# A nanobody against a phosphorelay intermediate protein

Target, phosphorelay intermediate protein: MTTLESLPEDVIDIEVFGQLLEMDEEDEREFSQSLVWNYFEQAESTFASMDTALAEKNLQELSTLGHFLKGSSAAVGVIKVRDSCEAMQHYGKQFDADADSPIDEETALSKLTQRLSSVKEEYREAEKVLRTFFGA

Starting nanobody, numbered sequentially: DVQLQASGGGSVQAGGSLRLSCVASQNIFDFMALGWYRQVPGSQRERVALIVYLLTSYAGSVEGRFTISRDNAKNSIYLQMNNLKPEDSAVYYCRAFSGRSYWGQGTQVTVSS

Co-folded model of the target and the binder:
């Protein structure tokens, strides 16, 4: 049985994820696991929608999708995906939050292309960790 | 201190529908999790549905028939209950969680065959 404290703290926010686990009544993790699997479904569907929006150069939709997955990632405690989705939300609004400056459409699309590739890798890292935690 | 007021219970024939509401005294966006539980006298409180942001989870006995939702503007959570069965009869409690639990006083649901 994988313990909460054994989870990599740079991938999973232990405080947030631990609070999610507190909703289970026993050592059975039925509700917490169900919520995490729902997150996996939402994340993968969202990445597919982001691919489509990027191909259509639809910055507004990319911002909306980034905002949506940022919230779900924060709710589970998936740190890297949360942070990448926040950056993508701002790129879709033609803003680079790290540089604290506006960017043009071409730059925004370039940053979104790059970030979408890396967030999928960050997601697969978190997915593997969480599946191992639940013993799936 | 957080106050939760559950309502919408009542009596209905099997196959019918009810919609439960729970109004919070403060912004429900501030809670990590919101949910509905139910209890039959002499039994432990049973988890029915849970919502964490936009993620949902349901007890197997109600999946496909019940839907939890939230309306942050109205500080409310809802439980839409369709195709009700006599075994769904219970007192239904809403719960808000953020480090500790806050419970509503409950609303009675009675399903007659």
């Amino acid at each position: 049985m994988t313990t909460l404290e054994s989870l990599p703290e740079d991938v999973i926010d232990i405080e947030v994820f631990g609070q999610l686990l507190e909703m289970d009544e026993e050592d059975e993790r039925e509700f917490s696991q169900s919520l995490v699997w729902n997150y996996f479904e939402q994340a993968e569907s969202t990445f597919a929608s982001m691919d489509t929006a990027l191909a259509e150069k639809n910055l507004q939709e990319l911002s909306t999708l980034g905002h949506f997955l940022k919230g779900s990632s924060a709710a589970v405690g998936v740190i890297k995906v949360r942070d990448s989705c926040e950056a993508m939300q701002h790129y879709g609004k033609q803003f680079d939050a790290d540089a604290d400056s506006p960017i043009d459409e071409e730059t925004a699309l370039s940053k979104l292309t790059q970030r979408l590739s890396s967030v999928k890798e960050e997601y697969r890292e978190a997915e593997k960790v969480l599946r191992t935690f639940f013993g799936a | 201190d957080v106050q939760l007021q559950a309502s919408g219970g009542g009596s209905v024939q099997a196959g019918g529908s009810l919609r439960l509401s729970c109004v919070a005294s403060q912004n429900i966006f501030d809670f990590m999790a919101l949910g509905w539980y139910r209890q039959v006298p002499g039994s432990q409180r049973e988890r029915v549905a849970l919502i964490v942001y936009l993620l949902t989870s349901y007890a197997g006995s109600v999946e496909g028939r019940f839907t939890i939702s939230r309306d942050n503007a109205k500080n409310s959570i809802y439980l839409q209950m369709n195709n009700l069965k006599p075994e769904d009869s219970a007192v239904y409690y809403c719960r808000a969680f953020s480090g500790r639990s806050y419970w509503g006083q409950g609303t009675q649901v009675t399903v007659s065959s």

Binding was never measured; all structures and effects described here came from computational prediction.

## CDR1 and the target's Gln19–Met23 stretch

Predicted binding held when binder Met32 was changed to Leu. Leucine kept the contacts with target Gln19 and Leu20 but lost Met23, apparently at little cost. The starting design remained the parent, the best design so far and the basis of the next mutant.

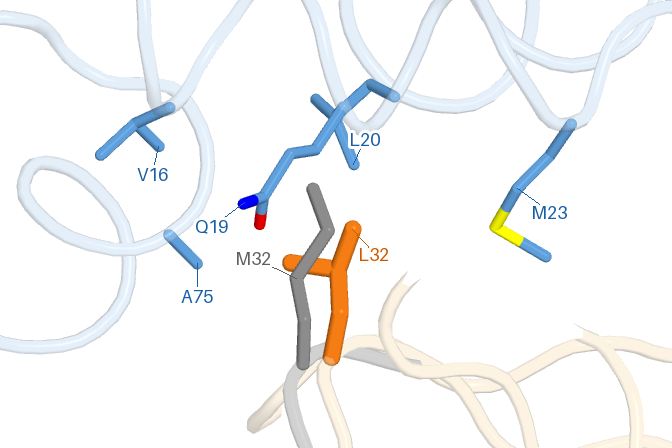
Met32 to Leu near target Gln19, Leu20 and Met23, with the old side chain gray, the new one orange and target residues blue. The close-ups each come from a single predicted structure, whose polar contacts are dashed; the text counts only contacts that most of the models share.

## CDR2 against the target helices

Ser57 to Pro with Tyr58 to Lys produced far looser predicted binding than the parent. Serine had lain against target Phe31 and Leu35 and hydrogen-bonded to Ser34, while the tyrosine only grazed Phe31. The mutant could not be placed reliably. Proline may have distorted the backbone, but its effect was not isolated.

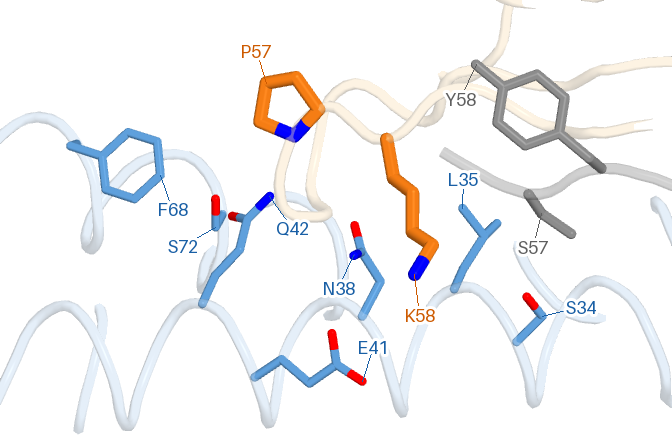
Ser57 to Pro and Tyr58 to Lys, overlaid on the parent's pose near target Ser34, Leu35 and Asn38.

The mutant combining Tyr53 to Gln and Leu55 to Ile was expected to bind much less strongly. The tyrosine had rested on target Gly71 and Ser72, and the leucine on Asn38, Tyr39 and Gln42. No dependable arrangement emerged, leaving either the lost ring or the altered branching as a possible cause.

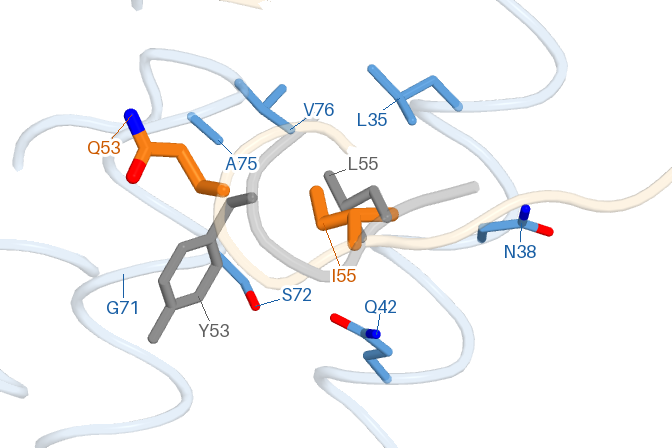
Tyr53 to Gln and Leu55 to Ile near target Asn38, Gln42, Gly71 and Ser72.

Val52 to Asp was evaluated with Thr56 to Ser, and the pair hurt modelled binding. Valine had touched target Leu20 and Leu35. In a shifted pose, aspartate met Phe31 and Leu35 and hydrogen-bonded to Ser34 and Asn38. Binder residue 56 lost its backbone bond to target Asn38, and binder Tyr53 left Gly71 and Ser72. Placing a charge in a hydrophobic patch plausibly drove the shift.

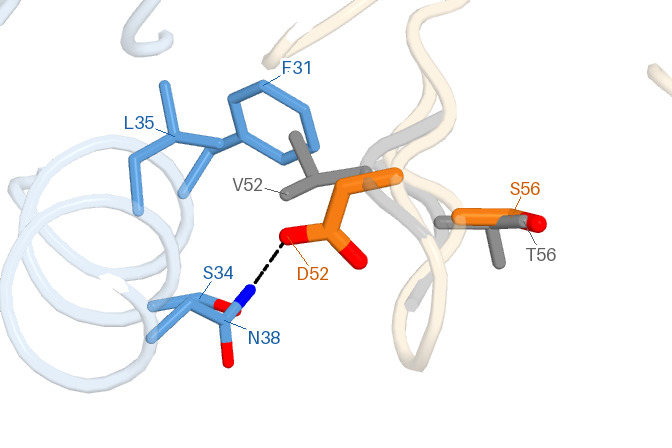
Val52 to Asp and Thr56 to Ser near target Phe31, Ser34, Leu35 and Asn38, with the parent overlaid on the new pose.

Leu55 to Ala, placed alone in the parent, seemed highly unfavorable to predicted binding. The mutant found no convincing position on the target, suggesting that leucine's bulk against target Asn38, Tyr39 and Gln42 helped anchor the loop.

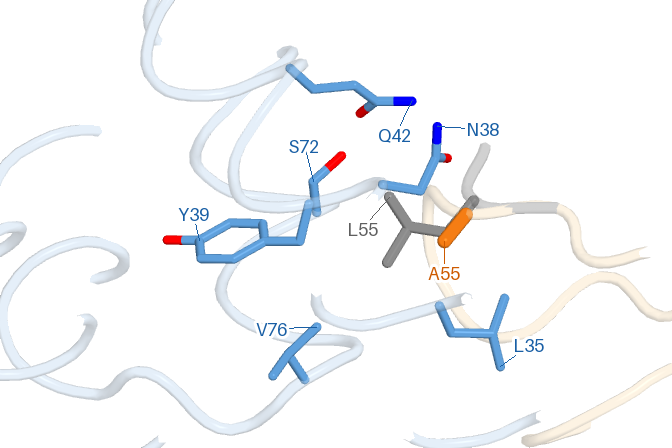
Leu55 to Ala, overlaid on the parent's pose near target Asn38, Tyr39 and Gln42.

With Ser57 to Ala, computed binding went up. The hydrogen bond to target Ser34 disappeared, and the methyl group nestled against Phe31, Ser34 and Leu35. A hydroxyl must shed water to enter such a largely nonpolar site, and its bond may not have repaid that cost. This mutant became the parent.

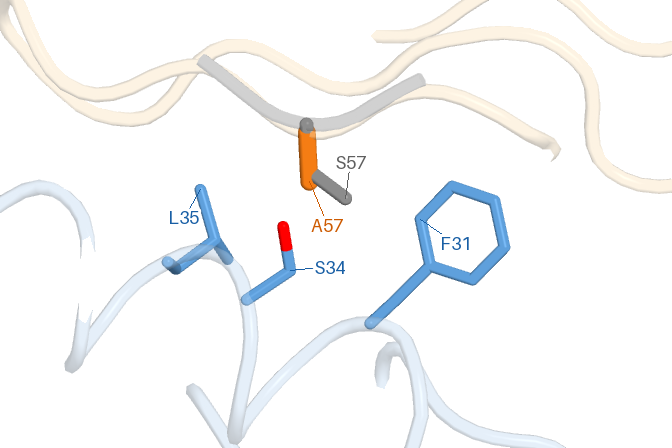
Ser57 to Ala beside target Phe31, Ser34 and Leu35.

Predicted binding with Tyr53 to Leu and Thr56 to Val worsened sharply. Valine preserved the backbone bond to target Asn38, but leucine touched Ala75 in place of Gly71 and Ser72. Glycine leaves a flat spot on a helix that suits a ring, so losing tyrosine was the likelier cause, though it was not tested alone.

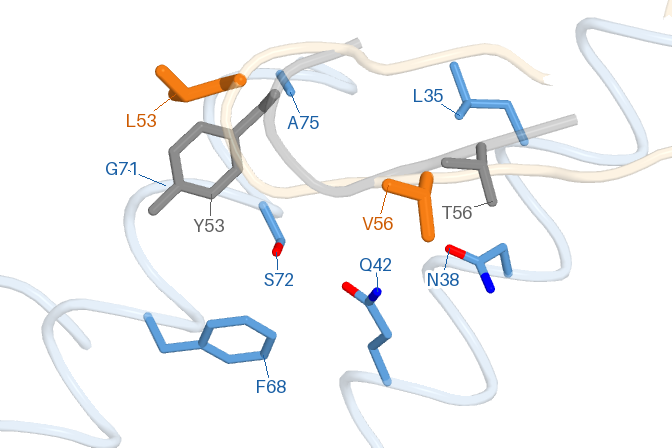
Tyr53 to Leu and Thr56 to Val near target Asn38, Gly71, Ser72 and Ala75.

Leu54 to Asn with Thr56 to Tyr produced modelled binding equivalent to that of the parent, which was retained. Residue 54 still bonded to target Gln42 and lay against Phe68, and residue 56 still bonded to Asn38. Both hydrogen bonds used the binder's backbone, which probably explained the tolerance for such different side chains.

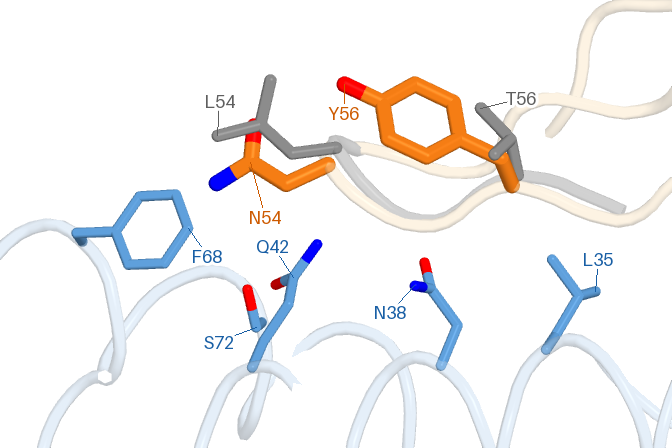
Leu54 to Asn and Thr56 to Tyr near target Asn38, Gln42 and Phe68.

The Leu55 to Met mutant was predicted to bind about as strongly as the parent. Methionine, flexible and similar in size, kept target Asn38 and Tyr39 and also reached Val76. The added reach brought no evident benefit, and leucine stayed.

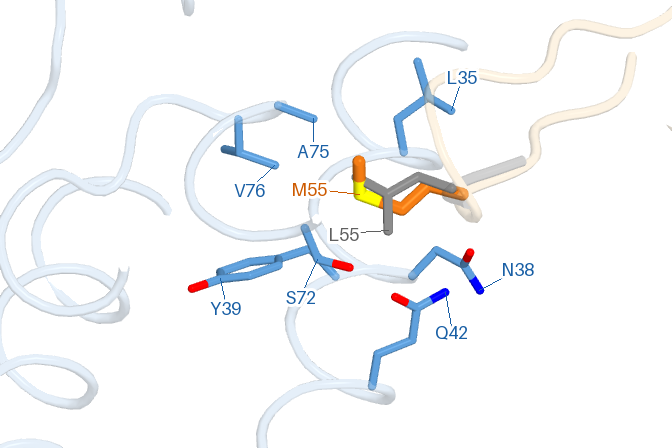
Leu55 to Met beside target Asn38, Tyr39 and Val76.

## CDR1 and CDR3 around target Met23

Ala33 to Gly and Phe97 to Tyr, evaluated together, helped computed binding. Alanine had pressed on target Met23, which glycine only brushed. Phenylalanine had met Glu22 and Met23, whereas tyrosine kept only Met23 in this prediction. The contacts did not explain the gain, and both mutations were carried forward.

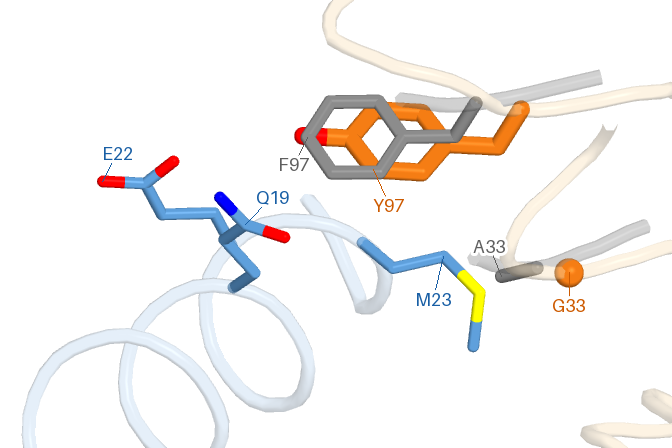
Ala33 to Gly and Phe97 to Tyr near target Gln19, Glu22 and Met23.

Phe29 to Ile with Met32 to Phe appeared favorable to predicted binding. Residue 29 made no lasting target contact before or after. Methionine had touched target Gln19 and Leu20 in this parent, and the new ring covered Val16 and Met23 as well, although binder Val52 lost target Leu35. Broader hydrophobic coverage was a plausible reason for the gain. Both mutations entered the parent.

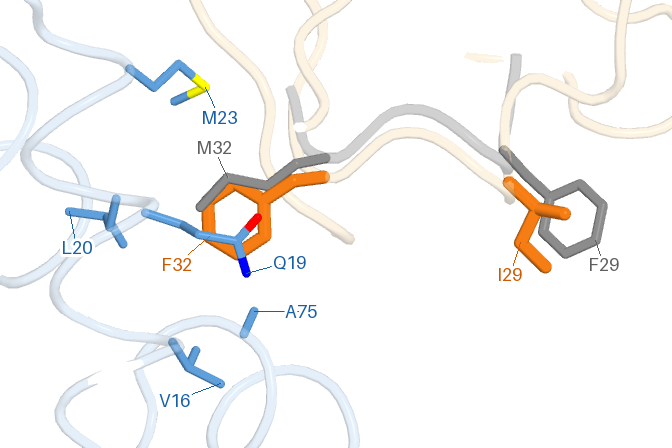
Phe29 to Ile and Met32 to Phe, with target Val16, Gln19, Leu20 and Met23.

With binder Leu34 changed to Met, modelled binding stayed put. Neither side chain engaged the target consistently, and this conservative exchange was not kept.

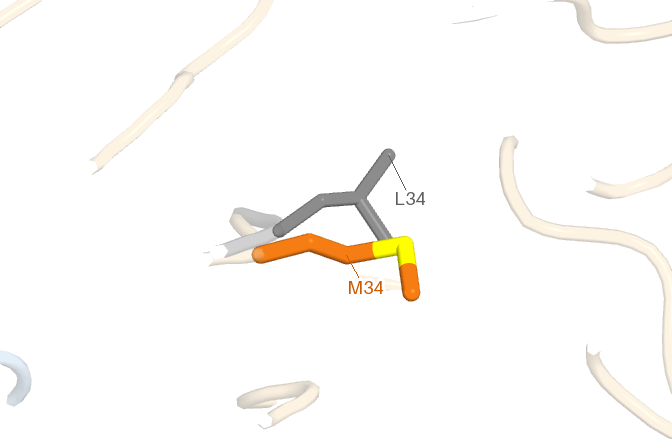
Leu34 to Met, with no target residue close enough to be drawn.

## CDR2 at target Asn38 and Gln42

Computed binding with Leu55 to Phe and Thr56 to Gln worsened greatly. The ring added target Leu35, Gln42 and Ser72 to leucine's contacts, and glutamine kept the backbone bond to Asn38. Binder Arg47 also gained contacts along target Met23 to Glu25. However, binder Leu54 lost its bond to target Gln42, Arg95 its bond to the Met23 backbone, and Ala57 its contact with Ser34. The larger ring may have pushed its neighbors out of register.

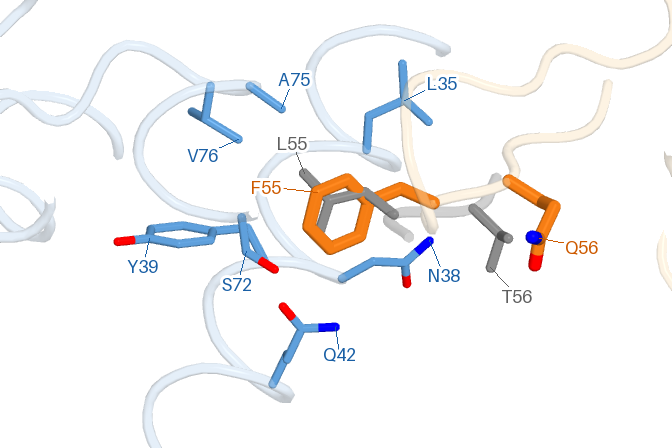
Leu55 to Phe and Thr56 to Gln near target Leu35, Asn38, Tyr39 and Gln42.

Leu54 to Thr with Leu55 to Ala produced looser predicted binding than the parent. Threonine supplemented the backbone bond to target Gln42 with a side-chain bond. Alanine touched target Leu35 and Asn38 but lost Tyr39, while binder Val52 regained Leu35. The new contacts apparently could not replace leucine's bulk.

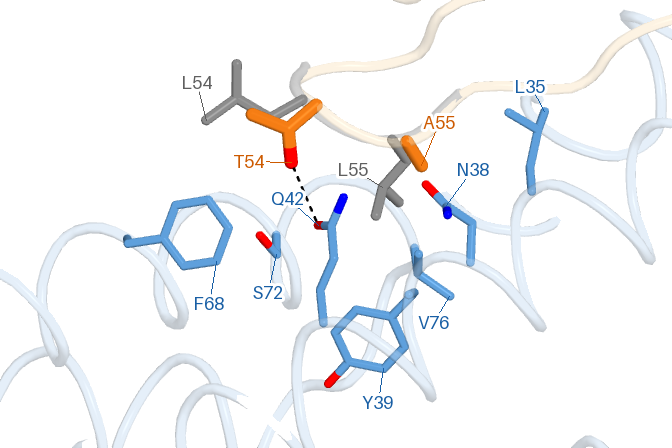
Leu54 to Thr and Leu55 to Ala near target Asn38, Tyr39, Gln42 and Phe68.

## The surface around target Leu20 and Met23

The Phe32 to Leu mutant was expected to bind less strongly. Leucine retained target Gln19 and Met23 but gave up Val16 and Leu20, and binder Tyr97 lost a contact it had by then made with target Glu22. This single mutation isolated the value of phenylalanine, which probably spanned the patch better than an aliphatic chain.

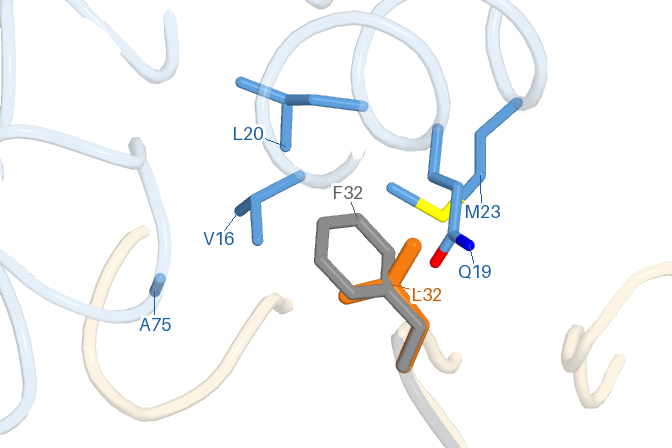
Phe32 to Leu beside target Val16, Gln19, Leu20 and Met23.

Val52 to Ile was evaluated with Ser101 to Val, a combination that hurt predicted binding. Isoleucine extended from target Met23 to Leu20 and Leu35, but valine at 101 could not keep serine's hydrogen bond to target Glu25. Binder Arg95 also let go of target Met23, whose backbone bonded to binder Arg47 instead. Either crowding or the lost hydroxyl could have been responsible.

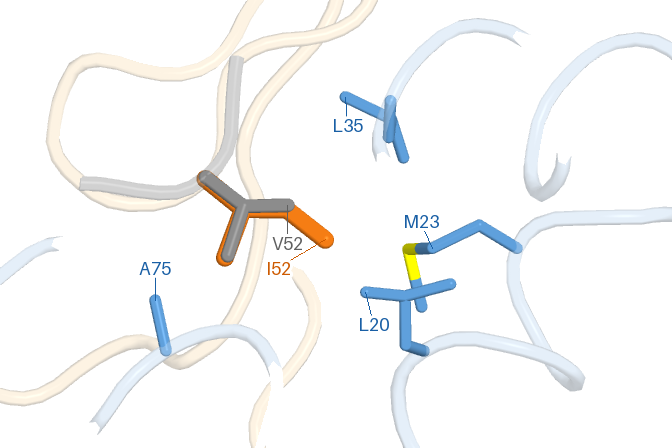
Val52 to Ile near target Leu20, Met23 and Leu35.

Phe32 to Asn with Gly33 to Tyr seemed strongly unfavorable to modelled binding. Asparagine offered only a hydrogen bond to target Gln19 where the ring had covered a broad patch. Tyrosine settled on target Met23, which binder Val52 and Arg95 both lost, while Val52 and Leu55 picked up target Leu35. Lost hydrophobic coverage and crowding may both have contributed.

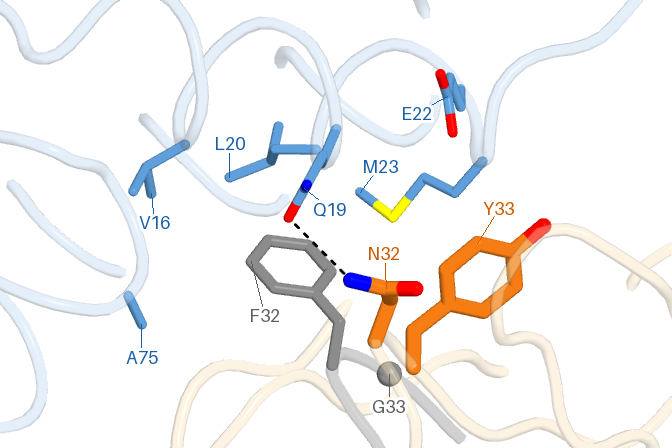
Phe32 to Asn and Gly33 to Tyr near target Val16, Gln19, Leu20 and Met23.

## The interface as a whole

The best design carried Phe29 to Ile, Met32 to Phe, Ala33 to Gly, Ser57 to Ala and Phe97 to Tyr. It was predicted to bind far better than the starting nanobody, through a confidently modelled interface.

Its sequence: DVQLQASGGGSVQAGGSLRLSCVASQNIIDFFGLGWYRQVPGSQRERVALIVYLLTAYAGSVEGRFTISRDNAKNSIYLQMNNLKPEDSAVYYCRAYSGRSYWGQGTQVTVSS

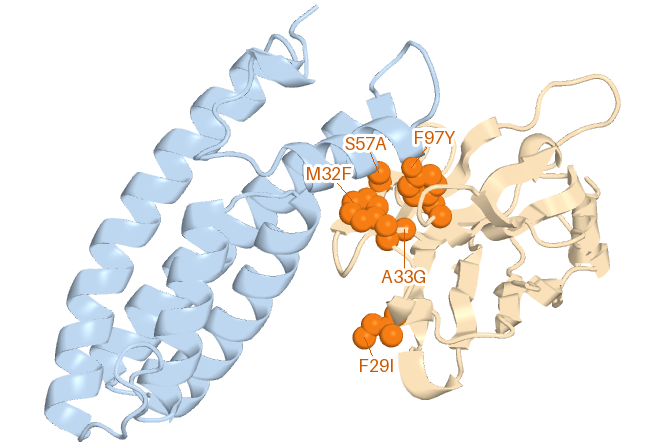
The final complex, with the target pale blue, the binder pale orange and the changed side chains as orange spheres.

The predictions favored a binder with phenylalanine at 32 over target Val16, Gln19, Leu20 and Met23, and a small nonpolar alanine at 57 against Phe31, Ser34 and Leu35. They favored leucine or methionine at 55 against target Asn38 and Tyr39 and, on evidence from paired mutations only, tyrosine at 53, valine at 52, and Gly33 together with Tyr97. Positions 54 and 56 bonded through the backbone and accepted some very different side chains. In the best design, binder Arg47 and Arg95 formed salt bridges with target Asp24 and Glu25, and binder Tyr97 and Ser101 hydrogen-bonded to target Glu22 and Glu25, respectively.

The predictions disfavored alanine at 55 and loss of the ring at 32. They also disfavored combinations containing a charge at 52, proline at 57, isoleucine or phenylalanine at 55, or tyrosine at 33, and those that gained packing at the expense of the hydrogen bonds to target Gln42 or Glu25.